# A nanobody against the UPF0301 protein PSPTO_5037

The target is PSPTO_5037, a UPF0301 family protein from Pseudomonas syringae pv. tomato.

Target sequence: MKKVSPSYLKHQFLIAMPHMHDENFAQTLTYVVEHNANGAMGLVINRPQSLTLADVLEQLRPELPAPKRCQEIAIHAGGPVQTDRGFVLHPSGQTFQATVDLPGGISLSTSQDVLFSIADGYGPDQNVITLGYAGWDAGQLDAEMADNAWLTCSFDPAILFDVDSDQRLDAAARRLGINLALISTQAGHA

Starting nanobody, 125 residues: QVQLQESGGGLVQAGGSLRLSCAASGHTFSNLYMGWFRQAPGKEREFVGAIDLDGDPLSYADSVKDRFTISRDNAKNTVYLEMNNLKPEDTAVYYCAALNSAFPILVEESDYAYWGQGTQVTVSS

Folding the sequences together gives this model.
Amino acid sequence: MKKVSPSYLKHQFLIAMPHMHDENFAQTLTYVVEHNANGAMGLVINRPQSLTLADVLEQLRPELPAPKRCQEIAIHAGGPVQTDRGFVLHPSGQTFQATVDLPGGISLSTSQDVLFSIADGYGPDQNVITLGYAGWDAGQLDAEMADNAWLTCSFDPAILFDVDSDQRLDAAARRLGINLALISTQAGHA
Amino acid sequence: QVQLQESGGGLVQAGGSLRLSCAASGHTFSNLYMGWFRQAPGKEREFVGAIDLDGDPLSYADSVKDRFTISRDNAKNTVYLEMNNLKPEDTAVYYCAALNSAFPILVEESDYAYWGQGTQVTVSS
């Protein structure tokens, strides 16, 4: 049976509009992993934390010193749901215990073995690691779009893997021809 | 609000085949991710496989890959597990599980909100 989806936002970036004041989403860029009749799931990709992969590995494998390079791999705050659960976006081609392939040649993995593979030098060398995710109930993201809470931007792997996290929001906005600093319901301090 | 009922378990000889069914009550079945788990005597319950809303398998456990097939019939509110080339180590209670949210990786027990009562499969040598 051929399924016709309404305008769902799977595999898009969500750009938080300047009037977004929810502290979980203000000034965020979110990758939408899934959007369907049950709701949506996304990962905020521009909120690196002081926590690193080295810190996570010390908890998971305390008997082994974490490789020094893992100190430079920041863990992102992916959203407010299940903040003790890890999510890794990476290029497709490697499969781990809990991996799903997404459109556009990328995959999402949630099992610990992906972190060990990165640490042990077996890749994936390109990755974005989050704790937690953003969740929307049925119809919620659709309603927020109707209220102009978000702009959408087509997926671009360079934004995910080649752009520093603090530049990702502006990079996505620039692909739409938009300067977020000039768009405000409260014009900066006005 | 989702109720799941497994059926089709029984005794089968090694090398044989069996098809399990899991009927779901309610018209929301087409919005459910579905999975199968199993629990052998004295063991923890383990993942067998999962299927998405469109009827495409999401994943299978390595131990059952190429022998088991998950399918669904949304018109009948039913998910199936076709088990071929059965081995004695496949002996277990098989559980159907479901989730009604947009979460794409469904390999752990904690990923599922609703569970059936289980059906016994026994594979004799």

The site combines strands and loops. The nanobody's third binding loop, CDR3, lies against target residues that include Val33, Gly39 to Met41 and Ala98 to Val100, while its first, CDR1, reaches target Asn38. Numbering is sequential along each chain and follows no antibody scheme.

Every structure here is modeled, and every binding outcome is a prediction drawn from it, not a measurement. Each design is made from, and compared with, the best so far, called the reference. All swaps are in the binder.

Design 1. Alanine 102 goes to aspartate and proline 104 to tyrosine. In the reference, these CDR3 residues rest on target Gly39 and Ala40, and on Val33, respectively. In silico, affinity declines. No reliable pose emerges, but charge or bulk may fit poorly so near the target's backbone.

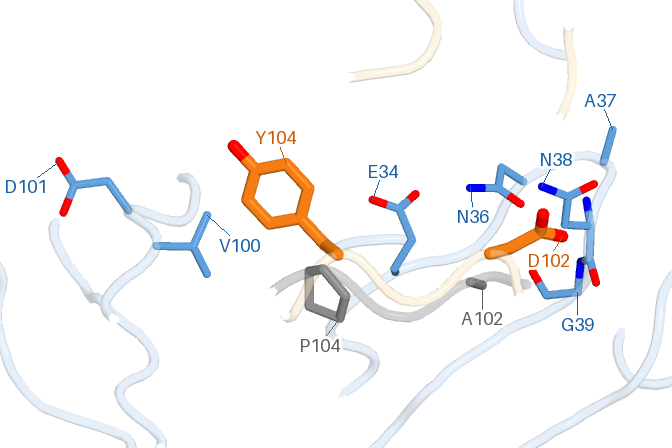
Alanine 102 to aspartate and proline 104 to tyrosine, overlaid on the reference pose, with old side chains gray, new ones orange and target residues, including Glu34 and Gly39, blue. Only one of the repeated predictions is pictured each time, with dashes for its possible hydrogen bonds; the discussion ignores those that don't recur across predictions.

Design 2. Serine 101, which grazes target Asn38, goes to leucine, and alanine 102, against target Gly39 and Ala40, to arginine. Following these swaps, predicted binding is reduced. The new contacts are uncertain; two larger side chains may crowd this target loop.

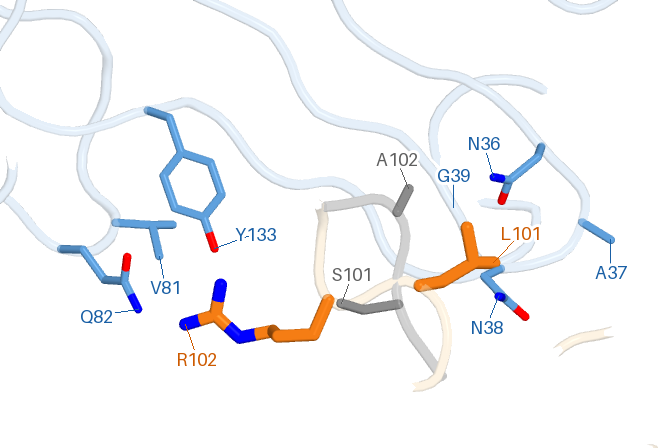
Alanine 102 to arginine and serine 101 to leucine, overlaid on the reference pose near target Asn38, Gly39 and Tyr133.

Design 3. Aspartate 54, a CDR2 residue without a steady partner, goes to isoleucine, and serine 101, beside target Asn38, to asparagine. In a word, the prediction is worse. The variant cannot be placed with confidence, and the sparse original contacts do not explain the loss.

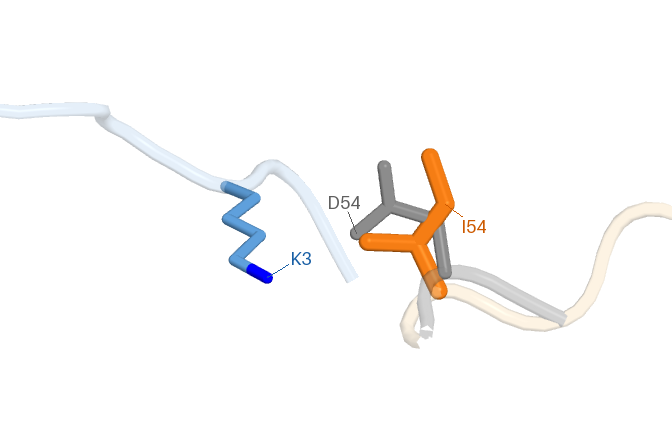
Aspartate 54 to isoleucine, overlaid on the reference pose with target Lys3.

Design 4. Valine 107 goes to threonine and aspartate 111 to serine, both in CDR3. The valine touches target Ala98, and the aspartate forms a salt bridge with target Arg85. For this binder, the pair is predicted to hinder binding. No pose is dependable, but the swaps plausibly give up a charge pairing and some nonpolar contact without compensation.

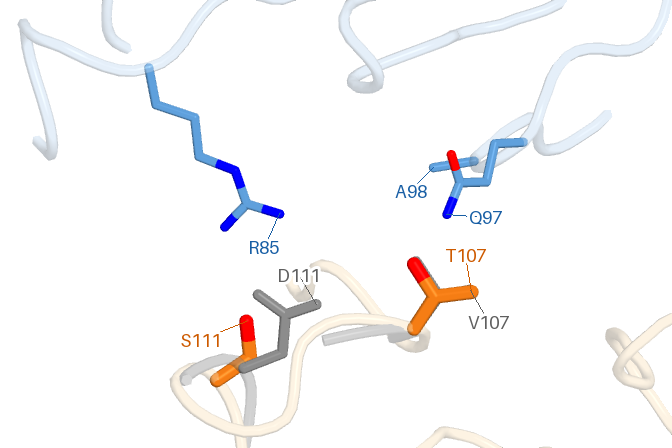
Valine 107 to threonine and aspartate 111 to serine, overlaid on the reference pose near target Arg85 and Ala98.

Design 5. Phenylalanine 103 goes to leucine and isoleucine 105 to threonine. The ring meets target Met41, Arg85, Phe87 and Tyr133; the isoleucine spans target Ala98 to Val100 and Leu108 to Thr110. The computed binding call is a loss. The pose is unresolved, though shrinking two broadly engaged hydrophobic side chains is a likely cause.

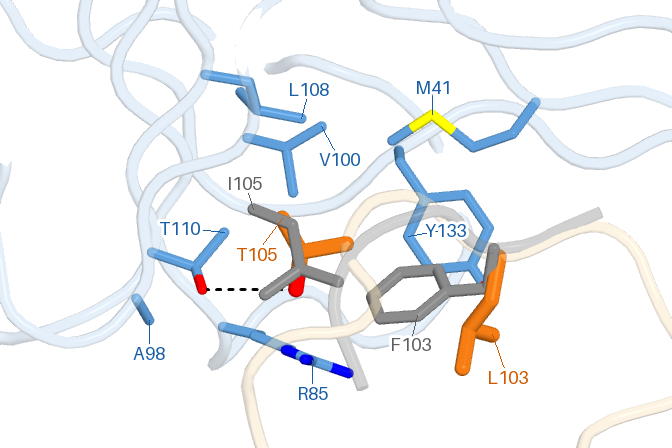
Isoleucine 105 to threonine and phenylalanine 103 to leucine, among target Met41, Val100, Leu108 and Tyr133.

Design 6. Asparagine 31, which has a backbone hydrogen bond to target Asn38, goes to threonine, and leucine 53, which brushes target Asn36, to glutamine. Modeling places the variant below the reference. It yields no trustworthy pose, leaving open whether the CDR1 or the CDR2 swap is responsible.

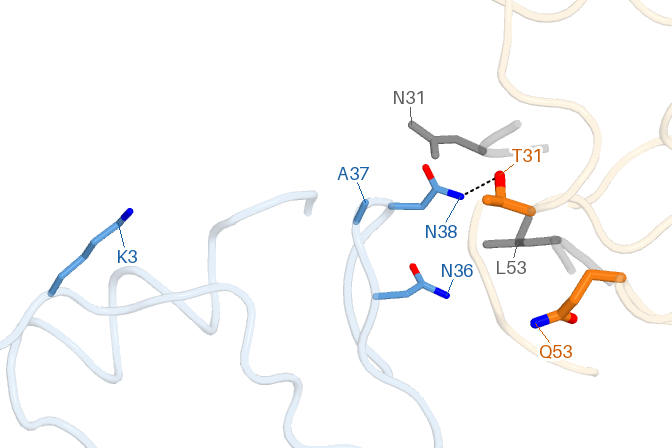
Asparagine 31 to threonine and leucine 53 to glutamine, beside target Asn36 and Asn38.

Design 7. Alanine 102 goes to serine, phenylalanine 103 to asparagine and valine 107 to phenylalanine. On the target, the old residues touch Gly39 and Ala40, the group around Met41, and Ala98, respectively. In silico, affinity improves greatly, and this design becomes the reference. Ser102 keeps alanine's contacts and adds a hydrogen bond to the backbone of target Ala40. Phe107 covers target Ala98, Thr99 and Val100, while Asn103 retains only Met41. Elsewhere, binder Leu53 settles on target Asn36, binder Ser101 gains backbone hydrogen bonds to Asn36 and Asn38, and the salt bridge to target Arg85 disappears. New hydrogen bonds and wider strand coverage probably outweigh the lost contacts, although no single swap can be credited.

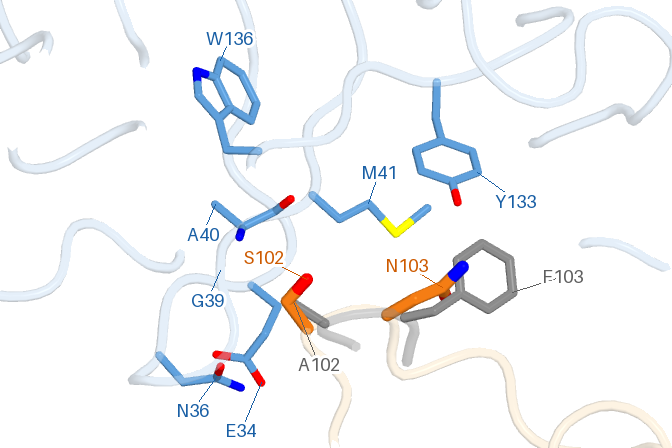
Alanine 102 to serine and phenylalanine 103 to asparagine, with target Gly39, Ala40, Met41 and Tyr133.

Design 8. In CDR1, asparagine 31 goes to serine and tyrosine 33 to histidine. The old residues hydrogen-bond to target Asn38 and Glu34, respectively. Following the swaps, predicted binding is sharply reduced. No firm pose is found; the shorter histidine may fail to reach the glutamate.

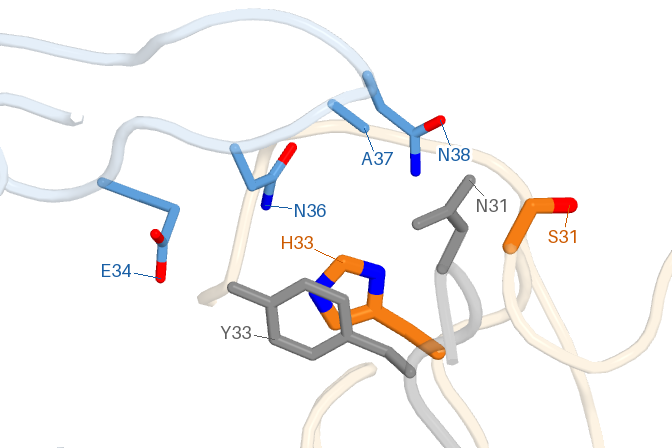
Tyrosine 33 to histidine and asparagine 31 to serine, near target Glu34 and Asn38.

Design 9. Serine 102, bonded to the backbone of target Ala40, goes to aspartate, and isoleucine 105, now against target Leu108 and Thr110, to leucine. Put briefly, the prediction is far worse. The geometry is uncertain, but aspartate would bring negative charge near target Glu34, and leucine's different branching may also disturb the fit.

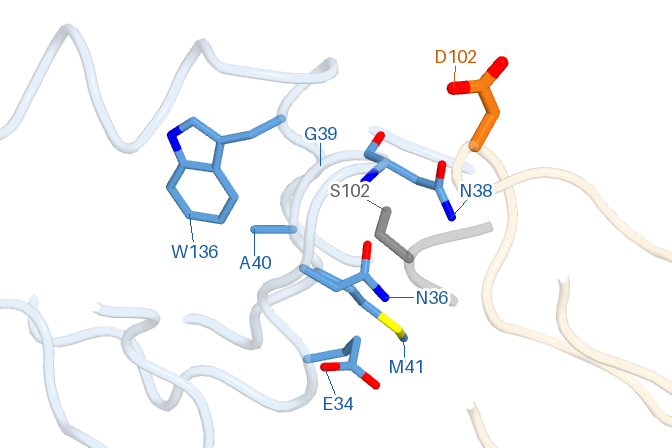
Serine 102 to aspartate, overlaid on the reference pose among target Glu34, Gly39 and Ala40.

Design 10. Methionine 34, in CDR1 with no lasting target contact, goes to phenylalanine, and serine 101, with backbone hydrogen bonds to target Asn36 and Asn38, to threonine. For this binder, the pair is predicted to help binding, and both swaps enter the reference. Thr101 keeps the same bonds, and Phe34 gains no steady partner, so the contacts do not explain the gain. Better internal packing or a steadier loop is possible.

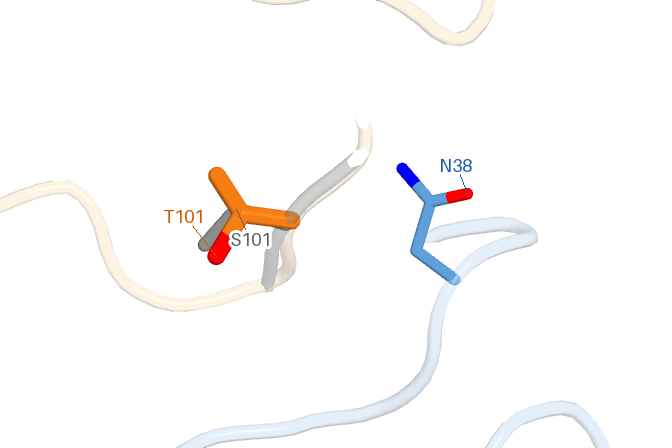
Serine 101 to threonine, beside target Asn38.

Design 11. Serine 102, bonded to target Ala40, goes to threonine, and phenylalanine 107, lying along target Ala98 to Val100, to tyrosine. The computed binding call is a large loss. Thr102 touches target Glu34 and Asn38 as well as Gly39 and Ala40, but lacks the hydrogen bond. Tyr107 keeps the ring's contacts and bonds to the backbone of target Thr99, and binder Pro104 reaches target Val100. Added contacts need not mean a better fit: threonine's methyl group may push its hydroxyl out of position, though the tyrosine may share the blame.

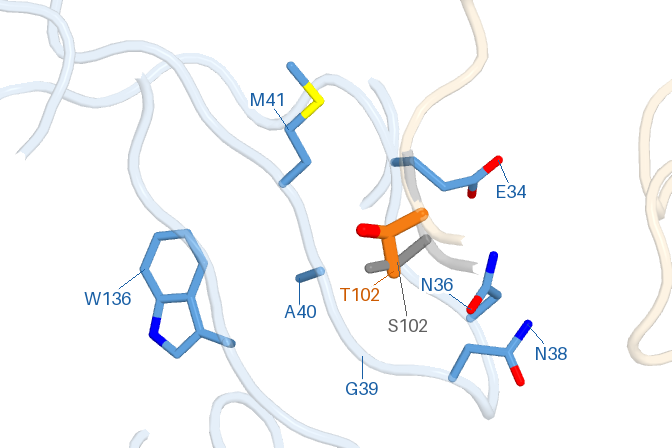
Serine 102 to threonine, among target Glu34, Asn38, Gly39 and Ala40.

Design 12. Glycine 55, in CDR2 without a regular target partner, goes to serine, and serine 102, on target Gly39 and Ala40, to glutamine. Modeling ranks this variant far below the reference. With no convincing pose, the cause is conjectural: glutamine may be too long to reproduce serine's bond, or CDR2 may need glycine's flexibility.

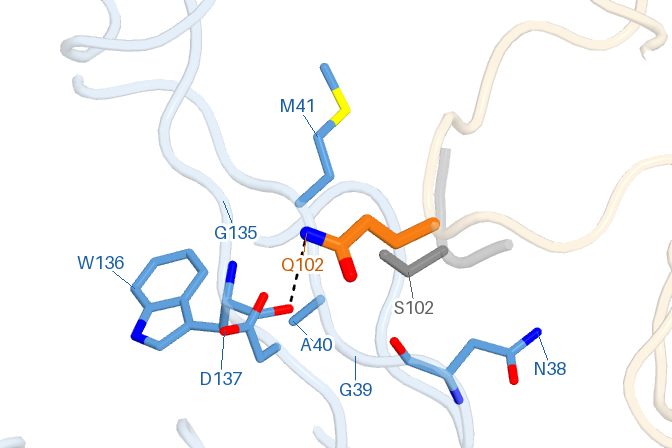
Serine 102 to glutamine, with target Gly39, Ala40 and Trp136.

Design 13. Asparagine 103, touching target Met41, returns to phenylalanine, and phenylalanine 107, on target Ala98 to Val100, goes to tyrosine. In silico, affinity falls relative to the reference. Phe103 recovers target Arg85, Phe87 and Tyr133. Tyr107 again bonds to the backbone of target Thr99, but now packs against Ala98 alone. Perhaps the two rings cannot both seat well, or the bond fails to repay the cost of taking a hydroxyl out of water.

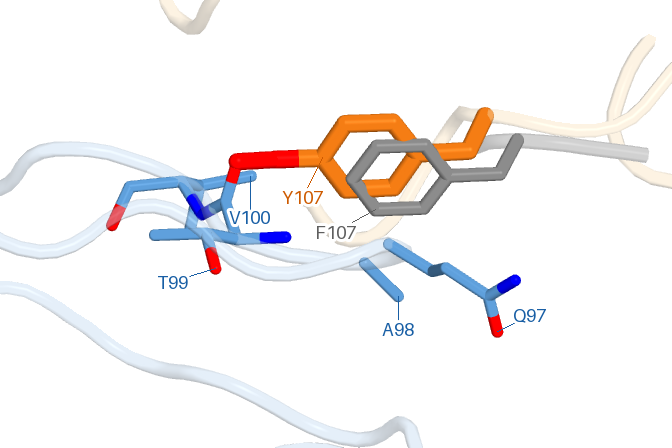
Phenylalanine 107 to tyrosine, along target Gln97 to Val100.

Design 14. Asparagine 31 goes to glutamate and aspartate 52 to asparagine. The first has a backbone hydrogen bond to target Asn38; the second, in CDR2, forms a salt bridge with target Lys10. Following these swaps, expected binding is greatly reduced. The pose is unsettled, but neutral asparagine cannot keep the charge pairing, and the new charge in CDR1 may add to the cost.

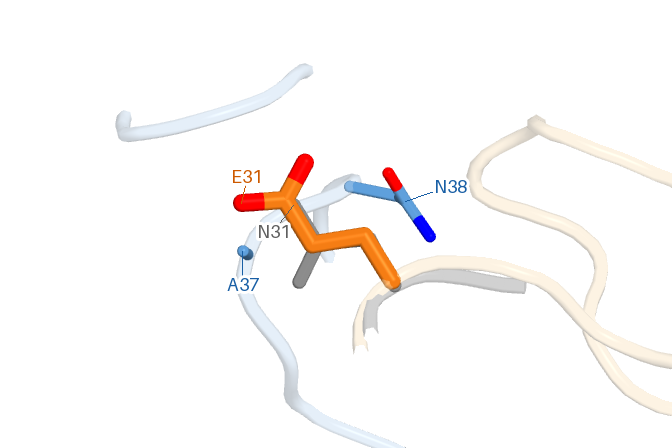
Asparagine 31 to glutamate, overlaid on the reference pose beside target Ala37 and Asn38.

Design 15. Serine 102, bonded to target Ala40, reverts to alanine, and phenylalanine 107, covering target Ala98 to Val100, to valine. In short, the prediction is much worse. Ala102 keeps the packing but loses the hydrogen bond, and Val107 reaches only target Ala98. A new contact between binder Leu58 and target Val100 does not compensate. Since Asn103 stays, the result suggests that the serine hydroxyl, the aromatic ring or both matter greatly.

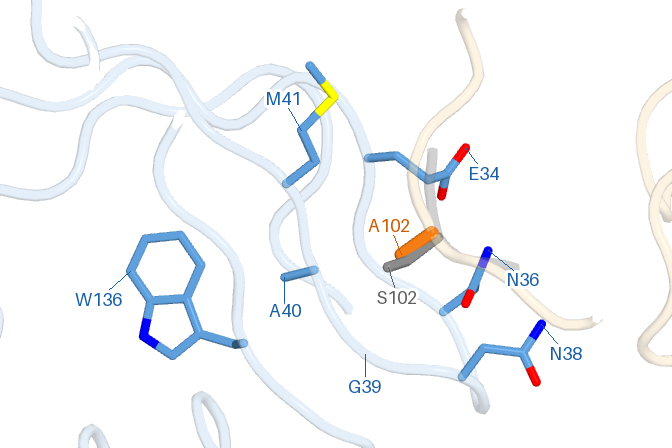
Serine 102 to alanine, near target Gly39, Ala40 and Met41.

Design 16. Tyrosine 33, hydrogen-bonded to target Glu34, goes to aspartate, and phenylalanine 107, against target Ala98 to Val100, to valine. For this binder, the swaps are predicted to hinder binding severely. No secure placement results. Aspartate would replace a hydrogen-bond donor with a charge that may repel the glutamate, while valine probably covers less of the strand.

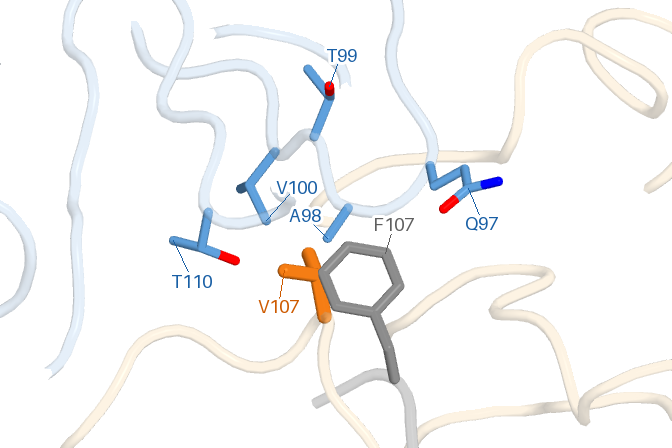
Phenylalanine 107 to valine, with target Ala98, Thr99 and Val100.

Design 17. Serine 102 goes to alanine, proline 104 to valine and phenylalanine 107 to proline. Their target partners are Gly39 and Ala40, Val33, and Ala98 to Val100, respectively. The modeled binding call is a heavy loss. New contacts cannot be assigned, but the hydroxyl and aromatic ring are both gone, and relocating a proline may reshape CDR3.

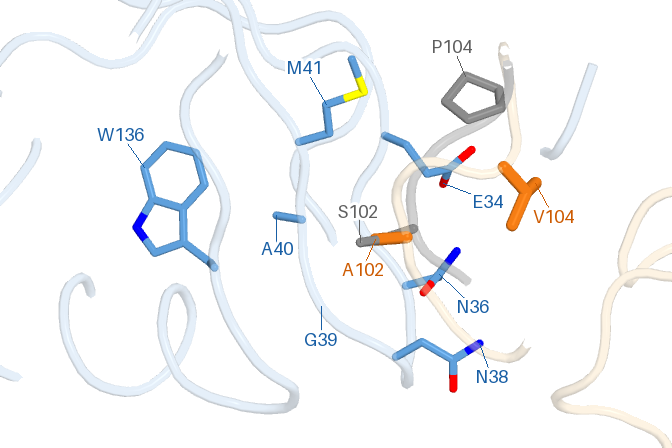
Serine 102 to alanine and proline 104 to valine, among target Glu34, Gly39 and Ala40.

Design 18. Serine 59, in CDR2 and just within reach of target Thr99, goes to alanine, and leucine 99, in CDR3 with no persistent target contact, to isoleucine. Modeling places the variant above the reference, and both swaps are kept. Ala59 still only skims target Thr99, and binder Ile99 finds no steady partner, so the contacts leave this gain unexplained.

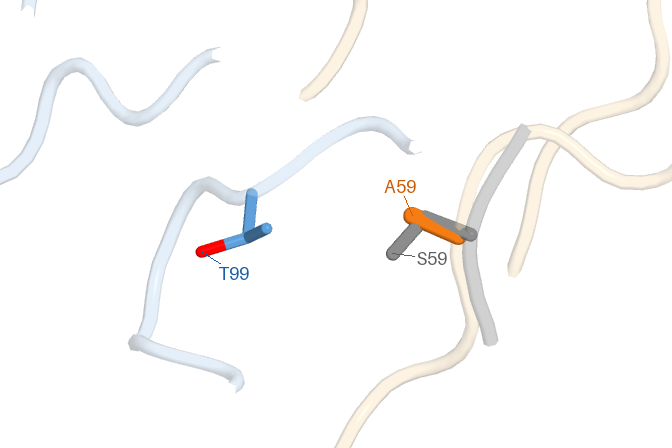
Serine 59 to alanine, beside target Thr99.

Design 18 is the best overall, predicted to bind far better than the start, with an interface modeled at moderate confidence. It carries Ser102, Asn103 and Phe107 from design 7, Phe34 and Thr101 from design 10, and its own Ala59 and Ile99.

Final sequence: QVQLQESGGGLVQAGGSLRLSCAASGHTFSNLYFGWFRQAPGKEREFVGAIDLDGDPLAYADSVKDRFTISRDNAKNTVYLEMNNLKPEDTAVYYCAAINTSNPILFEESDYAYWGQGTQVTVSS

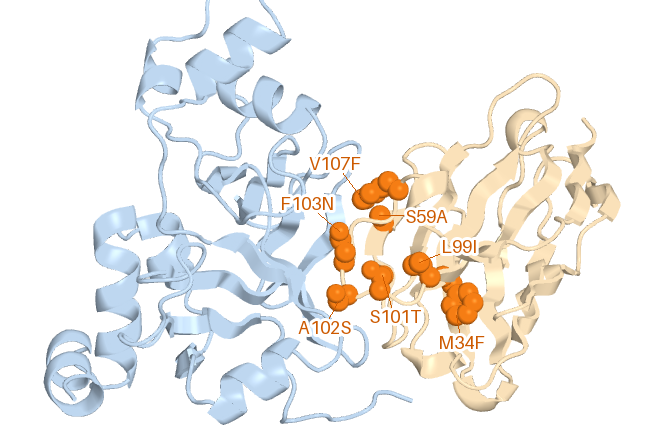
The whole final complex, with the target pale blue, the binder pale orange and side chains that differ from the start as orange spheres.

The predictions favor a binder that combines close hydrogen bonding with nonpolar packing. Along target Asn36 to Ala40, they favor serine at binder position 102, small and able to bond to the target's backbone, with threonine at 101 and asparagine at 31 supplying backbone hydrogen bonds. On the neighboring surface, they favor phenylalanine at 107 across target Ala98 to Val100, isoleucine at 105 against target Val100, Leu108 and Thr110, and proline at 104 on target Val33. In this setting, asparagine suffices at 103, against target Met41. Around these, binder Tyr33 bonds to target Glu34, binder Leu53 rests on target Asn36, and framework Lys65 bonds to target Thr95.

The predictions disfavor designs with charged, long or branched side chains at binder position 102, smaller residues or tyrosine at 107, or replacements for Asn31, Tyr33, Pro104 or Ile105. Because the swaps always come in combination, each of these preferences is an inference.